The target is the Mic1 domain of human Regulator of MON1-CCZ1 complex.

Target sequence: KKEMPHKFVIAVLMEYIRSLNQFQIAVQHYLHELVIKTLVQHNLFYMLHQFLQYHVLSDSKPLACLLLSLESFYPPAHQLSLDMLKRLSTANDEIVEVLLSKHQVLAALRFIRGIGGHDNISARKFLDAAKQTEDNMLFYTIFRFFEQRNQRLRGSPNFTPGEHCEE

Starting nanobody, numbered sequentially like the target: QVQLQESGGGLVQPGGSLRLSCAASGFPIISYVMSWVRQAPGEGREWVSYIIVLSGETYYADSVKGRFTIARDNVKNTLYLLMDSLKSDDTAVYYCARNLFFLLGGIPLSDIDVWGQGTQVTVSS

In silico complex, binder last:
């Protein structure tokens, strides 16, 4: 079995990235893309998974977007991307948008409840996404959740009635 | 089944405006870089604009900067191109496209894996 030049290129690129991280120099997205594109082109998905699982590549929103696009080649990339977005702590809105765009409305709701942000989230985005599924029971479930939220928040200084949508 | 469907093209006078739409089905656009590419009569395909849908970051060809705006609606799974100050040079078939990878610092047409059927825009004096 010959030593493949692409594995050497990957090793050099990863050492370069490691060095940049050691000196706290921002790694440009191009370097992450070159590593991932090389891995995908040579079907090295196990190595890709290891790099992402052990956080060898720095978390970023552009990198998470690239991982989302790889789902068609490597289905676990979807969850790896969501995990990266969760670690960023500033990407909660993006996680909700990803879940709603994939018609996973209940999963998005569970995520927002789990982080404690459901009191401030716009009910309209969820109701619109539920309507797109054409599932009336889902729509009613989402409507009732946000109606109950509004009842709990009545009298609160931060309550905004206009975010509540009628069925 | 992965599909891109453009609409909104037509005949417009110079200086006019049009809004193109691209409805995506079979995949969520938030997972991709989405692009507009055009092809004028007798010419090759020319990149117009792209958006990293997740972050909202946008990029434009020099020939359209300041006149065209790419936008998206993640819930409706739809991409838009708002074209203002149209010129006869903008006459082309406009394609919605999905990029598998995006190359920062390069021409973004590499690795397009899904194309729409195109919508004709004609700017006539």
């Amino acid at each position: 079995k010959k030593e493949m030049p692409h594995k050497f290129v990957i090793a050099v690129l990863m050492e370069y990235i490691r060095s940049l991280n050691q000196f706290q120099i921002a790694v440009q997205h191009y370097l992450h893309e070159l590593v991932i594109k090389t891995l995908v082109q040579h079907n090295l998905f196990y190595m890709l998974h290891q790099f992402l699982q052990y956080h060898v590549l720095s978390d970023s929103k552009p990198l998470a977007c690239l991982l989302l696009s790889l789902e068609s080649f490597y289905p676990p990339a979807h969850q790896l991307s969501l995990d990266m977005l969760k670690r960023l702590s500033t990407a909660n809105d993006e996680i909700v948008e990803v879940l709603l765009s994939k018609h996973q409305v209940l999963a998005a709701l569970r995520f927002i409840r789990g982080i404690g942000g459901h009191d401030n989230i716009s009910a309209r985005k969820f109701l619109d996404a539920a309507k797109q599924t054409e599932d009336n029971m889902l729509f009613y479930t989402i409507f009732r959740f946000f109606e109950q939220r509004n009842q709990r928040l009545r009298g609160s200084p931060n309550f905004t009635p206009g975010e509540h949508c009628e069925e | 089944q992965v599909q891109l469907q453009e609409s909104g093209g037509g005949l417009v006078q110079p200086g006019g405006s049009l809004r193109l739409s691209c409805a995506a089905s079979g995949f969520p656009i938030i997972s991709y870089v989405m692009s507009w590419v055009r092809q004028a009569p007798g010419e090759g395909r020319e990149w117009v604009s792209y958006i990293i849908v997740l972050s909202g970051e946008t990029y434009y060809a020099d020939s359209v900067k300041g006149r065209f705006t790419i936008a998206r609606d993640n819930v409706k799974n739809t991409l838009y191109l708002l074209m203002d100050s149209l010129k006869s040079d903008d006459t082309a078939v406009y394609y919605c496209a999905r990029n598998l990878f995006f190359l920062l610092g390069g021409i973004p047409l590499s690795d397009i894996d899904v194309w729409g059927q195109g919508t004709q825009v004609t700017v006539s004096s």

None of these binders has been made or tested; all structures and binding effects are predictions.

## Trial 1: Y32K/P108L

If Y32K/P108L were made, binding would probably be unchanged. In the binder's CDR1, Y32 rests against target S69, whereas lysine hydrogen-bonds to that residue's backbone. Binder S31 loses its own backbone bond to S69, so one bond may simply replace another. In CDR3, L108 only grazes target K37. The starting design remains the running best.

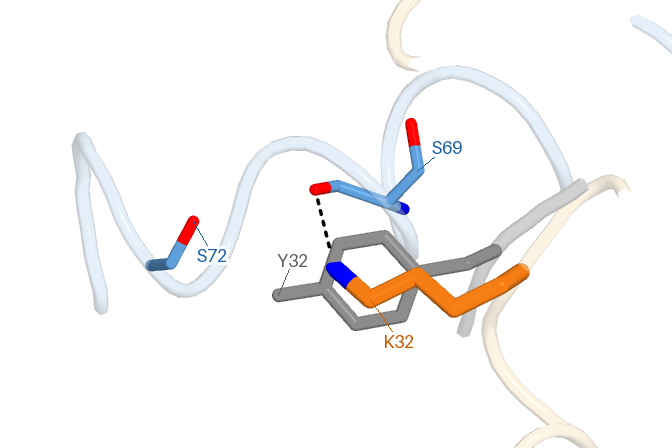
Y32K beside target S69 and S72, with the old side chain gray, the new one orange and target residues blue. The close-ups each come from a single predicted structure, whose polar contacts are dashed; the description keeps to bonds found in a majority of the models.

## Trial 2: I30L/Y32K/S55T/P108L

Variant I30L/Y32K/S55T/P108L is predicted to bind much like the running best. In CDR1, residue 30 keeps its contact with target E97 but trades V98 for S101. In CDR2, T55 reaches target E94, where serine had no lasting partner. Binder K32 again bonds to the backbone of target S69, and L108 stays marginal. The added contacts bring no net gain, and the set is dropped.

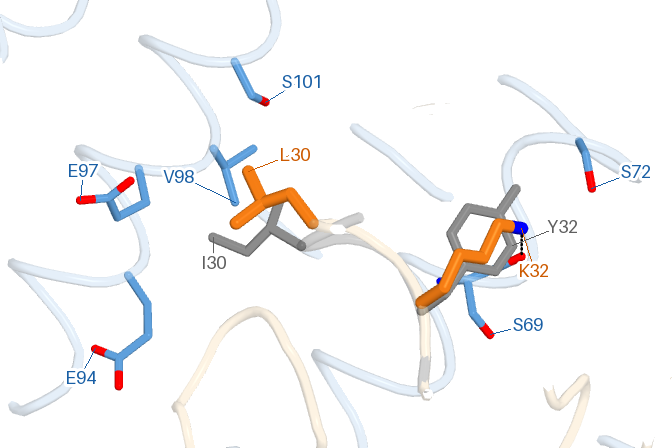
I30L and Y32K with target S69, S72, E94, E97, V98 and S101.

## Trial 3: P28T/Y32F/V53S/L100P

With P28T/Y32F/V53S/L100P, predicted binding probably goes down. In CDR3, proline keeps L100's backbone hydrogen bond to target S69 but gives up the packing against F73. Binder T28 and F32 retain the old contacts, and S53 just brushes target C65. Binder F101 also loses target L66, and binder D111 loses its salt bridge to target K37. These CDR3 losses are a plausible cause, though no single mutation can be blamed. None is kept.

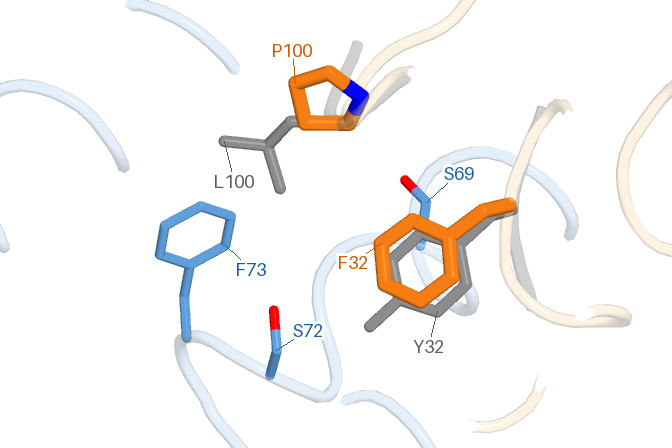
L100P and Y32F with target S69, S72 and F73.

## Trial 4: I30L

Once I30L is made, the binder is expected to grip about as tightly as the running best. Isoleucine lies against target E97 and V98, while leucine keeps only E97. Binder L54 picks up V98, which may compensate. I30 stays.

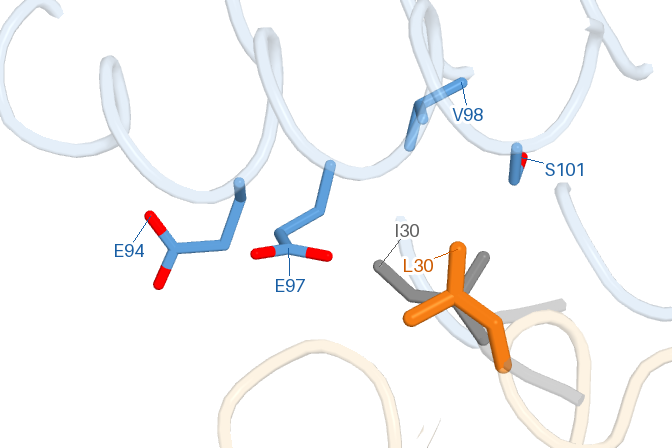
I30L with target E94, E97, V98 and S101.

## Trial 5: L100W/F102T

L100W/F102T is expected to weaken the complex. Tryptophan preserves leucine's contacts with target S69 and F73. Further along CDR3, F102 lays its ring against target H29 and L66 and bonds through its backbone to E33, whereas the small, polar threonine hardly reaches E33. Losing that aromatic surface is the likelier cause, although the mutations are not separated and binder D111 also loses its salt bridge. Both are discarded.

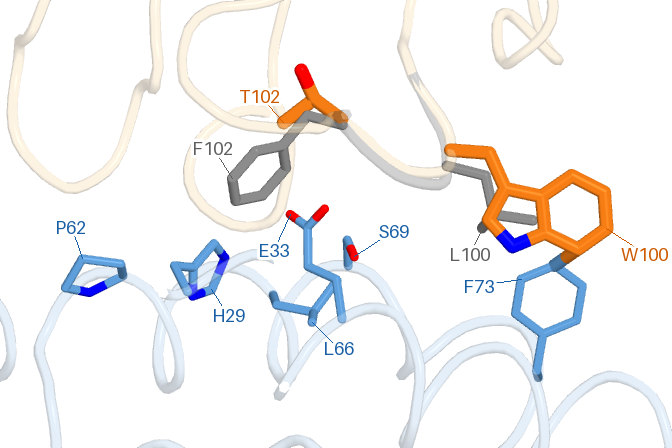
L100W and F102T with target H29, E33, P62, L66, S69 and F73.

## Trial 6: S55T

With S55T, the modelled interface is likely on a par with the running best. Serine has no stable contact here, and threonine, one methyl group larger, only skims target K61 and C65, apparently too lightly to matter. The starting design still stands.

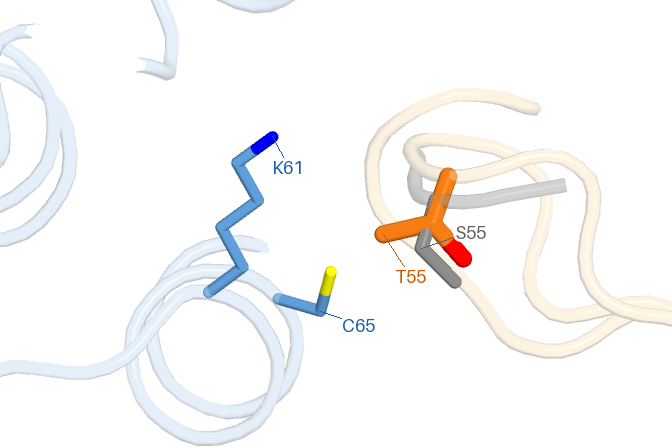
S55T with target K61 and C65.

## Trial 7: I52L/S55T/N99V/P108L

If I52L/S55T/N99V/P108L were made, binding would be expected to improve. In CDR2, L52 settles onto target C65, which isoleucine scarcely reached, and T55 now leans on target K61. In CDR3, V99 and L108 make only glancing contacts, while F102 gains target P62. Closer nonpolar packing along this target helix may explain the gain. S55T alone made no difference, and the credit cannot be assigned to one mutation. All four enter the new running best.

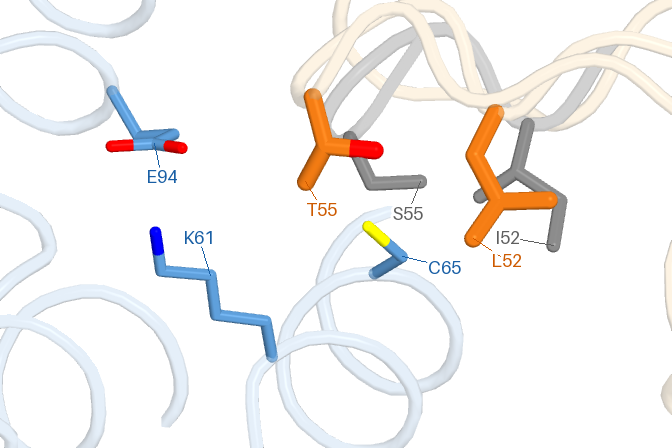
S55T and I52L with target K61, C65 and E94.

## Trial 8: P28T/L100M

Variant P28T/L100M is predicted to be a poorer binder. In CDR1, T28 gains a hydrogen bond to target K102. Binder M100 still meets target F73 but lacks the backbone bond to S69, and binder L52, F101 and F102 lose target C65, V40 and P62, respectively. New contacts seem unable to repay these scattered losses, and the pair is dropped.

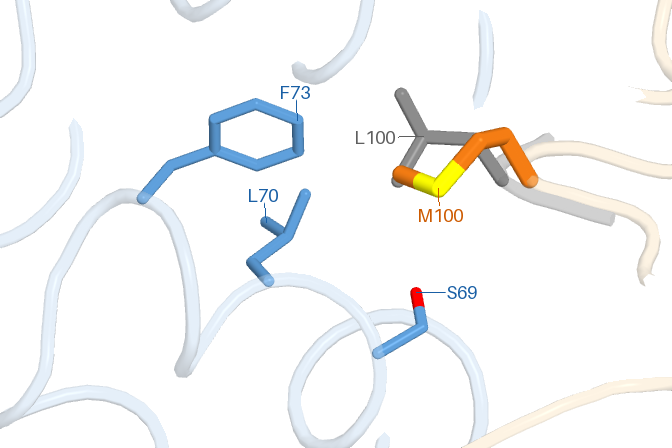
L100M with target S69, L70 and F73.

## Trial 9: L104P

With L104P, predicted binding stays put. This CDR3 leucine touches target H29, while proline has no lasting partner, which suggests that the contact is dispensable. Elsewhere, binder L52 gains target P62 and binder F101 loses target V40. The running best is unchanged.

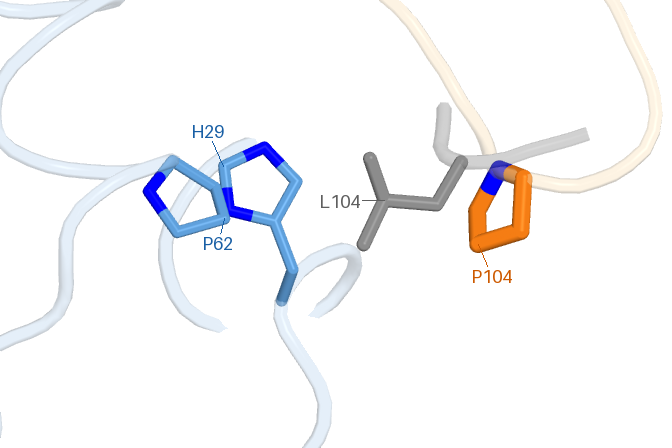
L104P with target H29 and P62.

## Trial 10: Y32K/L104P

Once Y32K/L104P is made, the binder is predicted to grip slightly more tightly. Tyrosine's packing against target S69 gives way to faint lysine contacts with L68, S69 and S72. P104 again lets go of target H29, and binder L52 again gains target P62. The contacts do not clearly explain the gain. Since L104P alone was neutral, Y32K may help in this setting. Both are carried forward.

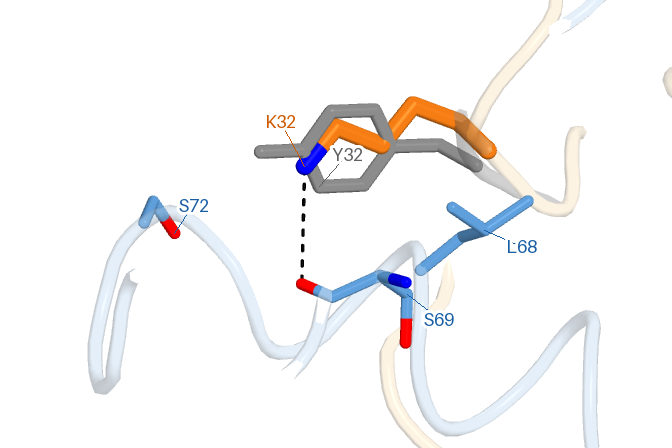
Y32K with target L68, S69 and S72.

## Trial 11: L100V

L100V is expected to strengthen the complex slightly. In the running best, L100 touches target F73 but no longer bonds to S69. Valine keeps F73 and restores that backbone bond, while binder F101 gains target L70 and binder S31 gains target L68. The shorter, beta-branched side chain may let CDR3 sit more snugly. V100 joins the running best.

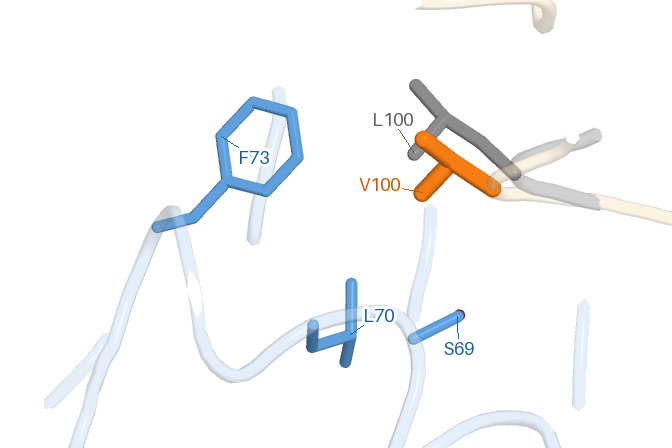
L100V with target S69, L70 and F73.

## Trial 12: L54K

With L54K, the modelled interface is far worse than that of the running best. In CDR2, L54 nestles among target C65, E94 and V98. With lysine, the binder cannot be placed reliably, so there are no new contacts to interpret. The site presumably needs a nonpolar side chain despite the nearby glutamate. L54 stays.

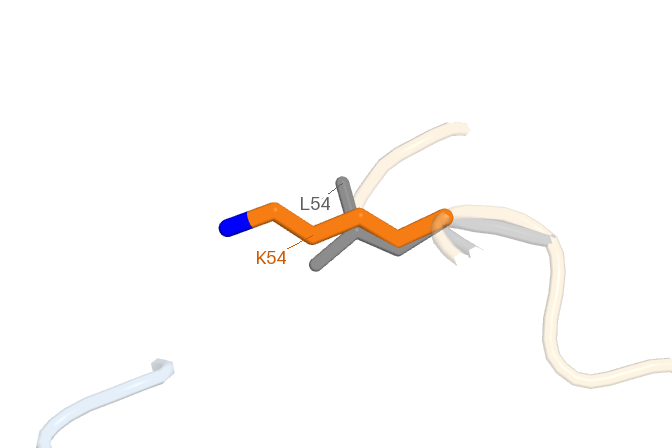
L54K with the old binder laid onto the new pose and no target residue near enough to draw.

## Trial 13: I30L/V99H/F101D/F102Y

If I30L/V99H/F101D/F102Y were made, predicted binding would be severely compromised. Binder F101 spans target E33, I36, K37, V40, L66 and L70. Aspartate abandons this largely hydrophobic patch and puts a negative charge near E33. The binder shifts, and its L52 loses target P62 and C65.

Binder Y102 keeps the ring's packing and hydrogen-bonds to target H29, L30 adds contacts, and H99 makes no lasting one. F101D is therefore the likeliest culprit, though it is not tested alone. All four are rejected.

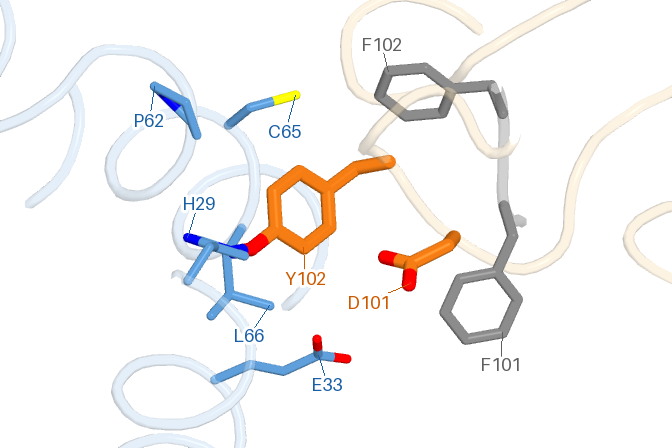
F102Y and F101D with target H29, E33, P62, C65 and L66, the old binder laid onto the new pose.

## Trial 14: K32I

Variant K32I is predicted to be a far weaker binder. Lysine only brushes target L68, yet isoleucine leaves no dependable binding arrangement. The contacts do not account for this. Since tyrosine, phenylalanine and lysine all allow the binder to dock, beta-branching here may disturb CDR1. K32 is retained.

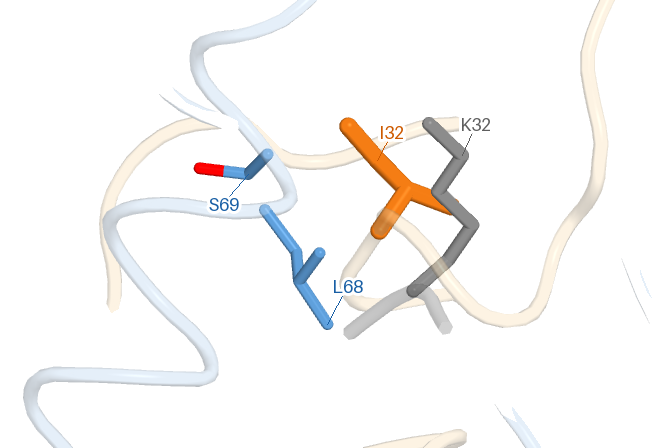
K32I with target L68 and S69.

## Trial 15: P28T/V100L

With P28T/V100L, predicted binding goes down. T28 loosens proline's contact with target S101. L100 keeps both of valine's interactions, but its neighbour F101 loses target V40 and L70, and binder L52 loses target P62. Leucine may unsettle the adjacent ring, mirroring trial 11. Neither mutation is kept.

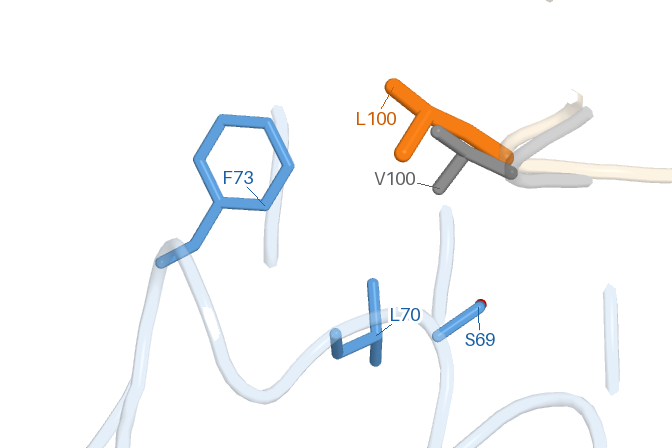
V100L with target S69, L70 and F73.

## Trial 16: L103F

Once L103F is made, the binder is expected to hold on about as tightly as the running best. This CDR3 leucine lies against target Y30 and E33, whereas phenylalanine only grazes H29. The backbone bond of binder F102 moves from target E33 to H29, and binder T55 gains target E94. The exchanges appear to cancel, and L103 stays.

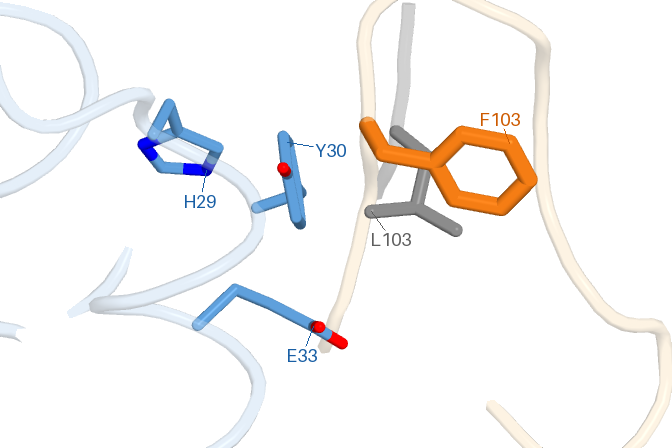
L103F with target H29, Y30 and E33.

## Trial 17: P28T

P28T is expected to leave the strength of the complex about the same. Threonine eases away from target S101, and binder I30 takes up that contact. This neutral result points to the position 100 mutations as the likelier cause of the losses in trials 8 and 15. P28 is retained.

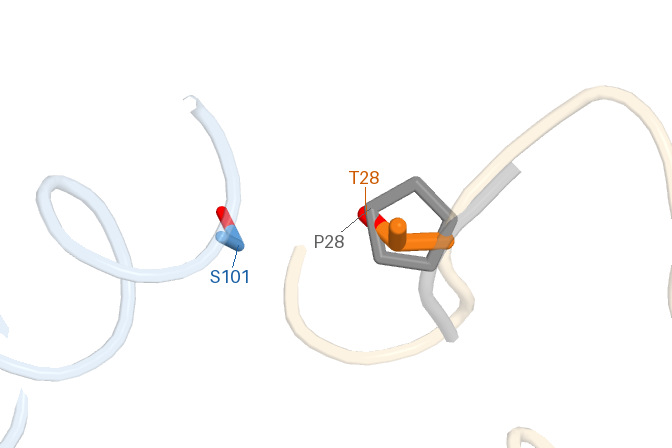
P28T with target S101.

## What the target wants

The overall best design comes from trial 11 and carries Y32K/I52L/S55T/N99V/L100V/L104P/P108L. It is predicted to bind far better than the start, with moderate confidence in the modelled interface.

Final sequence: QVQLQESGGGLVQPGGSLRLSCAASGFPIISKVMSWVRQAPGEGREWVSYILVLTGETYYADSVKGRFTIARDNVKNTLYLLMDSLKSDDTAVYYCARVVFFLPGGILLSDIDVWGQGTQVTVSS

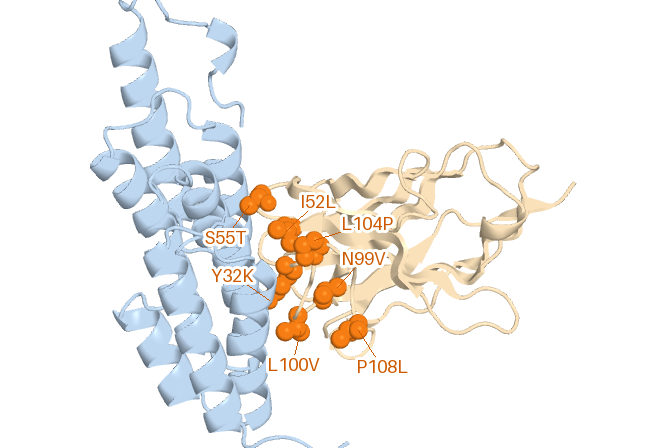
The whole final complex, with the target pale blue, the binder pale orange and side chains that differ from the start as orange spheres.

The predictions favor nonpolar packing by CDR3 and CDR2 against the target's helices. In CDR3, they favor a compact valine at 100, bonded through its backbone to target S69, followed by two aromatic rings: F101 on the patch around target I36, V40, L66 and L70, and F102 against target H29, P62 and L66. Binder D111 adds a salt bridge to target K37. In CDR2, they favor leucine at 54 against target C65 and V98, supported by L52 and T55, which arrive as part of a group.

Binder positions 28, 30, 103 and 104 tolerate the single mutations tried. The predictions argue strongly against lysine at 54 and isoleucine at 32. On the less direct evidence of combined mutations, they also disfavor methionine at 100, an acidic residue at 101 and a small polar one at 102.